# Shaping a minibinder for a nuclear transport factor 2 family protein

The target is a nuclear transport factor 2 family protein from Betaproteobacteria.

Target sequence: MPSPEQVVQAQLDAYNARDLDALLACYAADACMYAYPATLVAQGHAAIRERMRLRFAEPDLHAELRRRVVLGEVVIDDEIVTRNFPEGRGTQAMTMIYRVADGRIIDASVIAGTPVLDER

Starting binder: MSKKNKTIEEIAAEYLKSLFEANGISEEEAEEAAEYLIEKYGEKIYSLLQQDDAEFIEEIIKEAKEFLKNR

Backbone model:
């Protein structure tokens, strides 16, 4: 059974590869995703898949891991994500809080920073 | 509808349906509410959903429920 950190790393790798099947394999079947602190934005593989399809449509999408904290079954990733916003390409700081049980992510919370558009 | 090449509008509709179901709206009503919100916001809804903004998500859930009560 993979460790919490191994599961979260596999999710990040799948995200950056835009590999929906690999990404979903990291999540429990009934996993919940939240906009911090507690706004439910997706529950279950079908909802997570559709949410990720929206994100994966962004041509420059890439999440750079800046720092990781592992606290038992909780993993916290500080990321800088390159995004394609309607106003243009930019970056967004994101803190992800994952809770892992039985080798799968059972919930994930995102804290999204203010986007910073690239200079053009 | 199970072709691989879904439009952005179709993807957004499916996501909104799933979001509303997760927040206590029945499957049949969630589809109706998703269509309403896509029509109301137009293509802006796609970019707004991508921002992971809890305030916006809470607002569209509220709007969906109000639409369903008043239709």
């Amino acid at each position: 059974m993979p460790s919490p950190e191994q599961v979260v790393q596999a999710q990040l790798d799948a995200y950056n590869a835009r590999d929906l099947d690999a990404l979903l394999a990291c999540y429990a079947a009934d996993a919940c995703m939240y906009a911090y602190p507690a706004t439910l934005v997706a529950q279950g593989h079908a909802a997570i898949r559709e949410r990720m399809r929206l994100r994966f449509a962004e041509p420059d999408l890439h999440a750079e891991l800046r720092r990781r904290v592992v606290l038992g079954e909780v993993v916290i990733d500080d990321e800088i994500v390159t995004r394609n916003f309607p106003e243009g390409r930019g970056t967004q700081a994101m803190t992800m809080i994952y809770r892992v049980a039985d080798g799968r992510i059972i919930d994930a919370s995102v804290i999204a920073g203010t986007p910073v558009l690239d200079e053009r | 509808m199970s072709k691989k090449n879904k439009t952005i509008e179709e993807i957004a509709a499916e996501y909104l349906k799933s979001l509303f179901e997760a927040n206590g709206i029945s499957e049949e009503e969630a589809e109706e509410a998703a269509e309403y919100l896509i029509e109301k916001y137009g293509e802006k809804i796609y970019s707004l959903l991508q921002q992971d903004d809890a305030e916006f998500i809470e607002e569209i859930i509220k709007e969906a429920k109000e639409f369903l009560k008043n239709r």

Every structure and binding outcome here is computed, and none was measured.

## The binder's first and third helices

The first variant puts phenylalanine in place of the binder's Ala22, which rests against the target's Leu40. The predicted consequence for complex formation is a loss, and the starting design stays. No reliable bound structure emerges, perhaps because the ring needs more room than this spot offers.

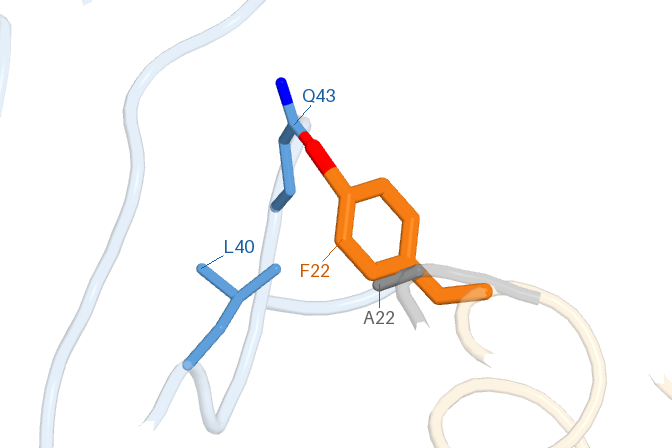
Phenylalanine in place of Ala22 near the target's Leu40 and Gln43, with the old side chain gray, the new one orange and target residues blue. Throughout, dashed lines are the polar contacts of just the one model drawn; the description keeps to bonds found in a majority of the models.

Next come serine in place of Tyr15 and methionine in place of Ser47. The tyrosine lies against the target's Val41, Glu50, Arg51 and Leu54 and hydrogen-bonds to the Val41 backbone, while Ser47 touches the target's Pro86. The binder's predicted grip tightens, and both mutations are kept. Ser15 only grazes Leu54, and Met47 still meets Pro86. The binder's Gln50 and Gln51 gain contacts as the first helix sheds some, suggesting a shift toward the third helix that cannot be credited to either mutation alone.

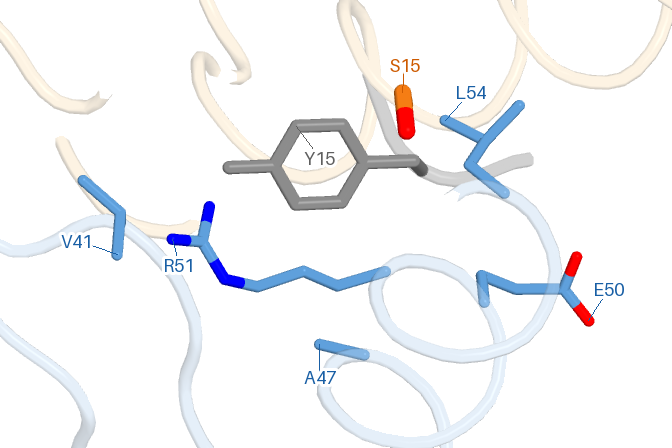
Serine in place of Tyr15, with the target's Val41, Glu50, Arg51 and Leu54.

Methionine in place of Lys4 is then paired with isoleucine in place of Gln51. Lys4, in a loop, brushes the target's Arg53. Gln51 lies against the target's Phe85 and Pro115, and its backbone hydrogen-bonds to the target's Gln92. In the computational screen, the pair is predicted to weaken binding and is dropped. Met4 makes no lasting contact and Ile51 keeps all of glutamine's, so the contacts explain little.

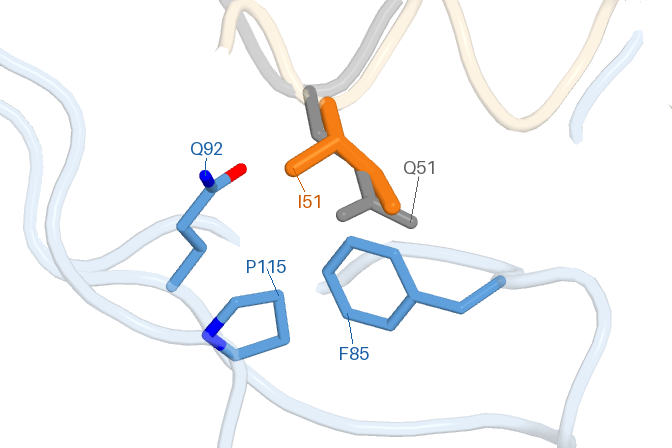
Isoleucine in place of Gln51, with the target's Phe85, Gln92 and Pro115.

Another variant has methionine in place of Gln50, whose backbone hydrogen-bonds to the target's Arg55 and Arg83 and whose side chain also bonds to Arg55. Compared with the best design so far, it produces looser predicted binding and is set aside. The model cannot place it with confidence. Methionine lacks glutamine's amide, which probably helps anchor the third helix.

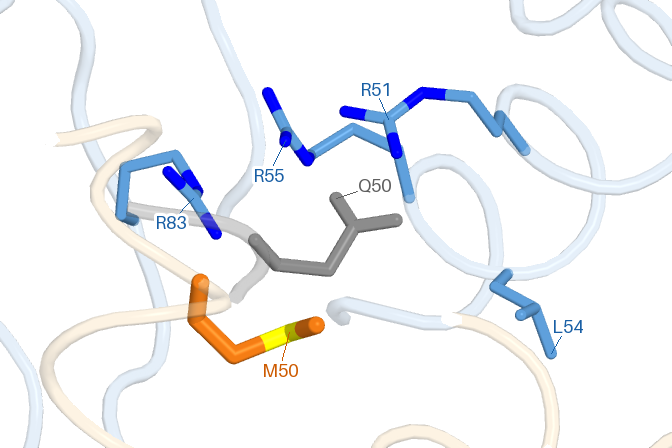
Methionine in place of Gln50, with the target's Arg51, Leu54, Arg55 and Arg83.

## The fourth helix and the first

Early in the fourth helix, proline goes in place of Ala54, which touches the target's Ala35. Predicted binding is worse than that of the best design so far, so alanine stays. Pro54 still reaches Ala35, but the binder's Gln51 loses the target's Phe85 and Gln92. Proline's rigid ring may disturb the neighboring backbone.

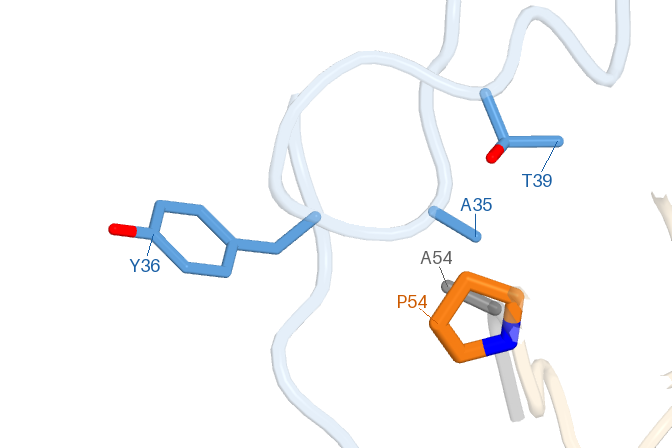
Proline in place of Ala54, with the target's Ala35, Tyr36 and Thr39.

In the first helix, leucine goes in place of Phe20, which has no consistent contact with the target. For predicted binding, this is beneficial, and it is carried forward. Leu20 makes no steady contact either, but the binder's Ile11, Ala12 and Glu14 now meet the target's Arg53, Leu54 and Glu50, respectively. The smaller side chain may let the helix settle differently.

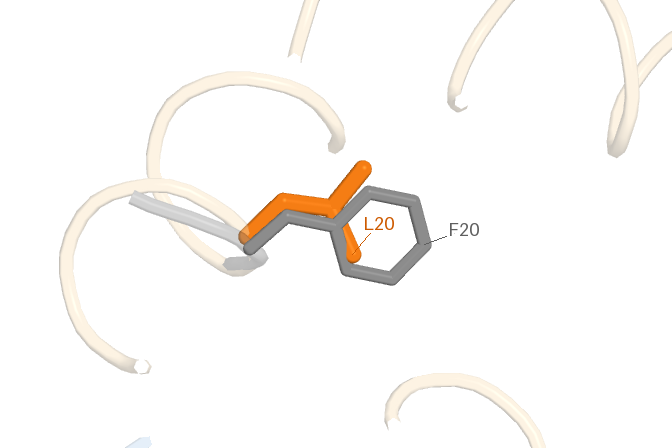
Leucine in place of Phe20, with no target residue near enough to draw.

Proline in place of Ala54, the residue against the target's Ala35, is now tried with Leu20 present. The computed effect on complex formation is again a loss, and it is discarded. The Ala35 contact survives, but the binder's Ser18 loses a hydrogen bond to the target's Glu50. Different contacts suffer each time, hinting at a subtle change in the binder's shape.

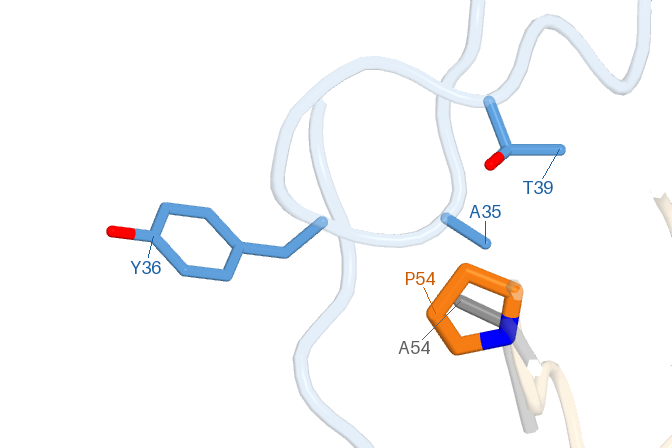
Proline in place of Ala54 in the Leu20 design, with the target's Ala35, Tyr36 and Thr39.

The next variant has isoleucine in place of Ser18 and leucine in place of Glu58. Ser18 touches the target's Ala47 and hydrogen-bonds to its Glu50, while Glu58 both touches and hydrogen-bonds to the target's Thr39. The modelled grip loosens greatly, and neither mutation is kept. No trustworthy complex is predicted. Neither new side chain can hydrogen-bond, a plausible cause, though their effects cannot be separated.

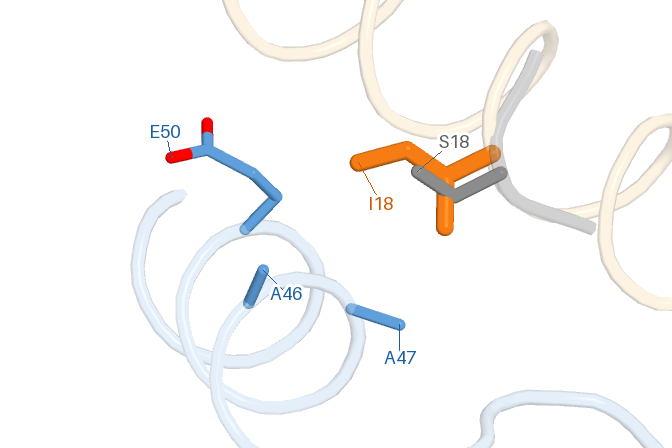
Isoleucine in place of Ser18, with the target's Ala46, Ala47 and Glu50.

Leucine in place of Ala54 then comes with arginine in place of Glu58, changing the residues that meet the target's Ala35 and Thr39. The screen predicts much weaker binding, and the pair is rejected. The binder's position is again uncertain. Leucine could crowd Ala35, arginine could spoil the bond to Thr39, or both.

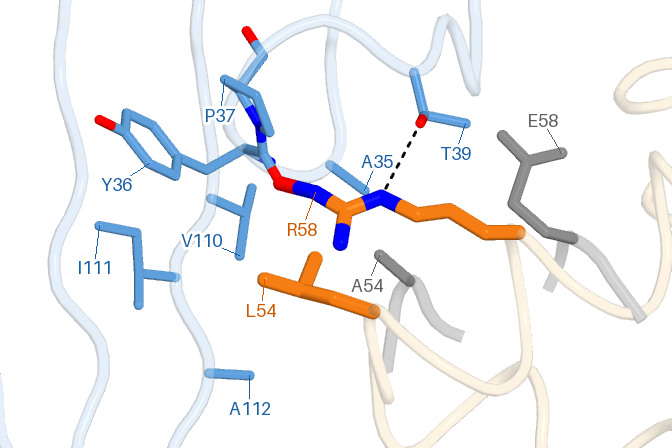
Leucine in place of Ala54 and arginine in place of Glu58, with target residues including Ala35, Tyr36 and Thr39.

## Around the end of the third helix

Leucine goes in place of Gln51, which contacts the target's Phe85, Pro115 and Gln92. Against the best design so far, this yields tighter predicted binding and is adopted. Leu51 keeps Phe85 and the backbone bond to Gln92 but gives up Pro115. A nonpolar side chain may suit the aromatic ring, although the earlier isoleucine variant shows that this is no guarantee.

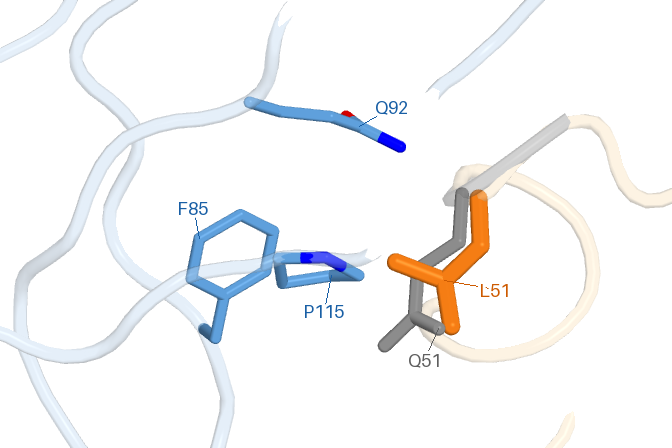
Leucine in place of Gln51, with the target's Phe85, Gln92 and Pro115.

Beside it, methionine is tried again in place of Gln50, the hydrogen-bonding partner of the target's Arg55 and Arg83. Modelled binding falls below that of the best design so far, and glutamine stays. Met50 lies against the target's Arg51 and Arg55 but keeps only the backbone bond to Arg55. The added packing apparently cannot repay the lost hydrogen bonds.

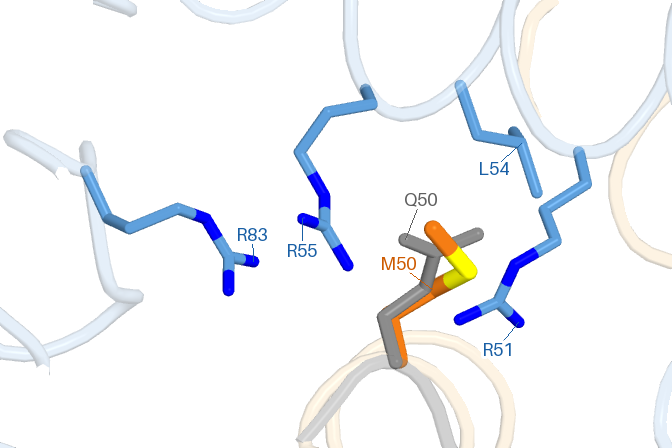
Methionine in place of Gln50 in the Leu51 design, with the target's Arg51, Leu54, Arg55 and Arg83.

Glycine in place of Ala12 is combined with glutamine in place of Leu51. Ala12 touches the target's Leu54, and Leu51 meets its Phe85 and Gln92. For binding, the pair is predicted to be beneficial, and both mutations go forward. Gly12 scarcely reaches Leu54, which the binder's Ser15 now touches, and Gln51 regains the target's Pro115. Only Gly12 distinguishes this design from the one preceding Leu51, so glycine probably helps, perhaps by letting the first helix reseat.

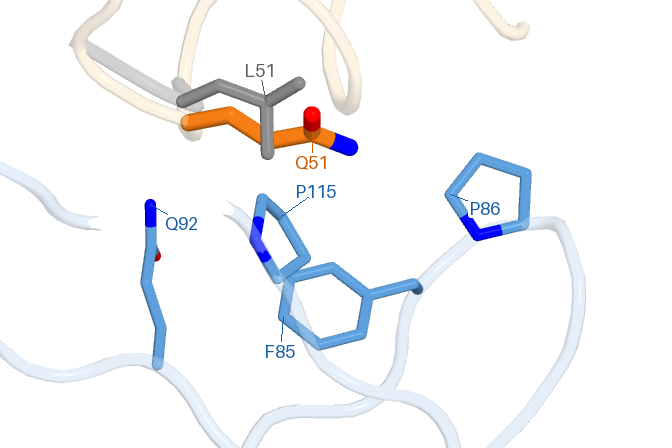
Glutamine in place of Leu51, with the target's Phe85, Pro86, Gln92 and Pro115.

Next are phenylalanine in place of Leu19, which rests on the target's Val41, and proline in place of Gln51, which again meets the target's Phe85, Pro115 and Gln92. The predicted consequence is a large loss, and both are dropped. The model finds no convincing bound arrangement. The ring may crowd Val41, or proline may distort the helix end.

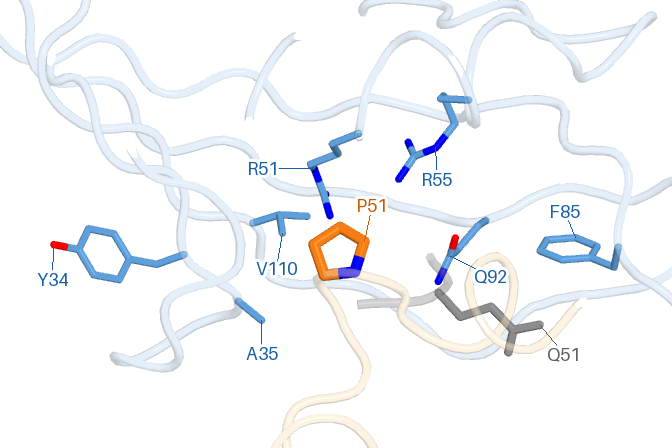
Proline in place of Gln51, overlaid on the earlier design's pose, with target residues including Phe85 and Gln92.

## The target's charged patch and its surroundings

Glutamate goes in place of Ser18, which now touches only the target's Ala47. The predicted grip stays about as it was, so serine remains. Glu18 touches both Ala47 and the target's Glu50, and the extra contact may be offset by their shared negative charge.

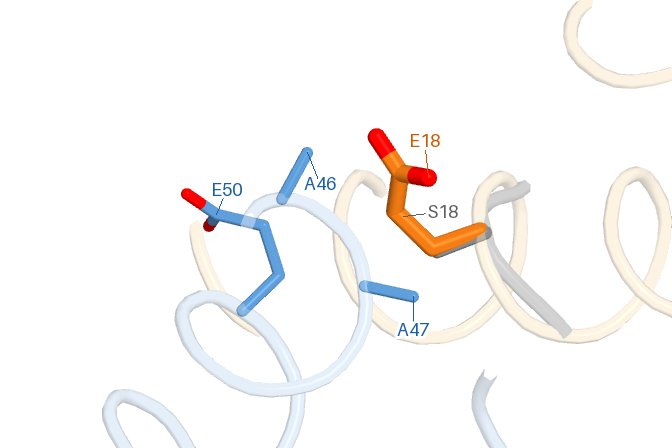
Glutamate in place of Ser18, with the target's Ala46, Ala47 and Glu50.

Asparagine then goes in place of Asp52, a loop residue that forms salt bridges with the target's Arg51 and Arg55 and touches its Val110. The screen predicts weaker binding, so aspartate stays. Asn52 keeps Val110 and hydrogen-bonds to Arg51, but both salt bridges vanish, and the binder's Gln50 loses its bond to the target's Arg83. Since the two side chains are similar in shape, charge is probably what matters.

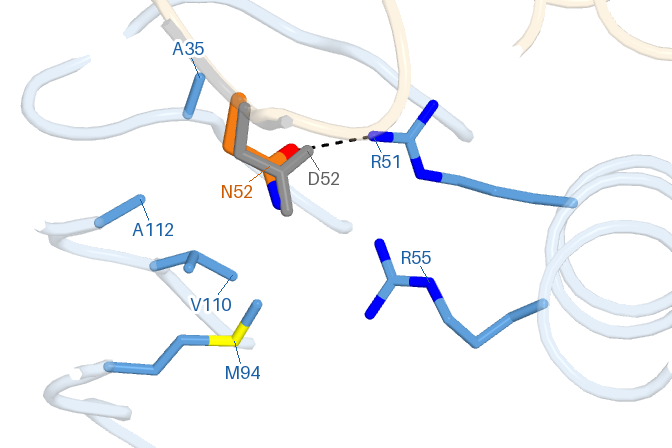
Asparagine in place of Asp52, with target residues including Arg51, Arg55 and Val110.

Another variant has aspartate in place of Glu14, which lies against the target's Glu50. Relative to the best design so far, it gives tighter computed binding and is kept. Asp14 remains near that like charge but no longer presses against it, and the binder's Lys6 forms a salt bridge with Glu50. The shorter side chain may leave room for the lysine.

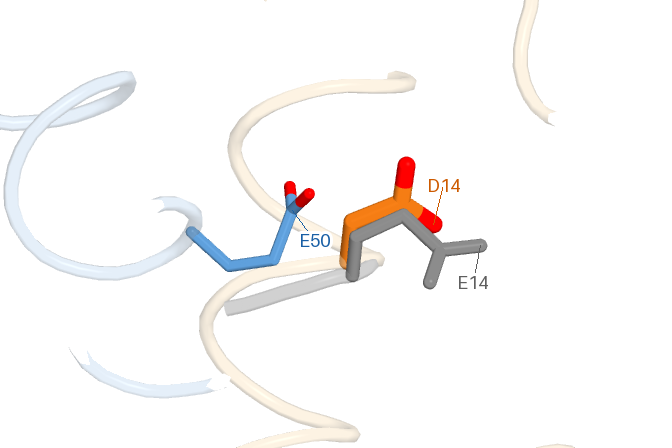
Aspartate in place of Glu14, with the target's Glu50.

Isoleucine in place of Asn23 comes with phenylalanine in place of Tyr46. Asn23 hydrogen-bonds to the backbone of the target's Leu40, and Tyr46 rests on the target's Leu54. Predicted binding is far worse than that of the best design so far, and the pair is discarded. Both new residues only skim their partners, and the binder's Ala22 loses Leu40. The missing hydrogen bond may contribute, but neither mutation is tested alone.

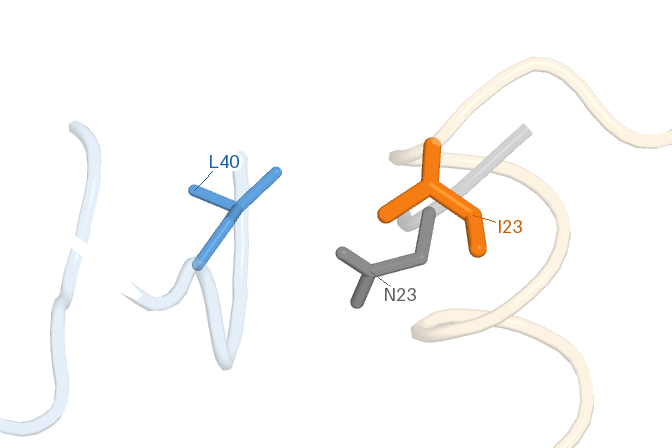
Isoleucine in place of Asn23, with the target's Leu40.

Aspartate goes in place of Ser15, which touches the target's Leu54. For predicted binding, this is detrimental, and serine stays. Asp15 forms a salt bridge with the target's Arg51, but both it and the binder's Tyr46 lose Leu54. The new ion pair seems not to compensate for that packing.

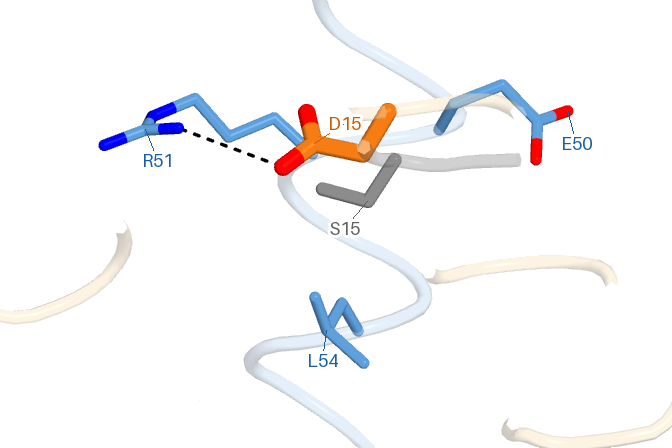
Aspartate in place of Ser15, with the target's Glu50, Arg51 and Leu54.

## The whole interface

The best design overall carries Gly12, Asp14, Ser15, Leu20 and Met47, with position 51 back at glutamine. It is predicted to bind far better than the starting design, through a confidently modelled interface.

Final binder: MSKKNKTIEEIGADSLKSLLEANGISEEEAEEAAEYLIEKYGEKIYMLLQQDDAEFIEEIIKEAKEFLKNR

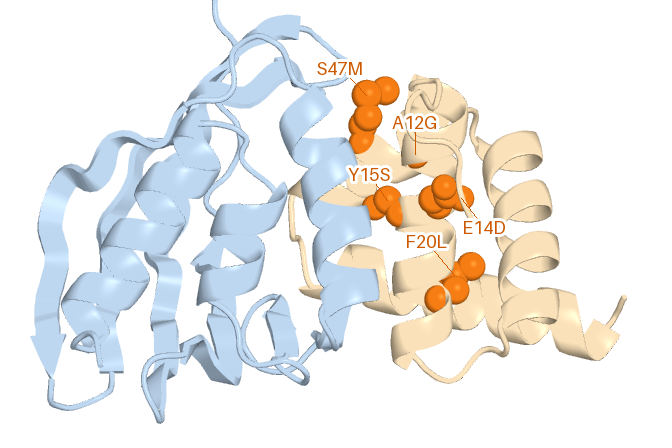
The final complex, with the target pale blue, the binder pale orange and side chains that differ from the start as orange spheres.

The predictions favor a polar anchor at the target's arginines: a negatively charged Asp52 for Arg51 and Arg55, and Gln50 hydrogen-bonding to Arg55 and Arg83. Around it, they favor packing, with the binder's Ile11, Ser15 and Tyr46 on the target's Leu54, Met47 on its Pro86, and glutamine or leucine at binder position 51 on its Phe85. Near the target's Glu50, the shorter Asp14 is preferred, alongside the positive Lys6.

Along the target's strands, the favored designs keep small Ala22 and Ala54 against Leu40 and Ala35, and Leu19 against Val41. They also keep the hydrogen bonds from the binder's Asn23 and Glu58 to Leu40 and Thr39, although the evidence for Leu19, Asn23 and Glu58 comes only from paired mutations. The predictions argue against a bulky ring at binder position 22, proline at 54, methionine at 50, removing the charge at 52, and trading the packing at 15 for a salt bridge.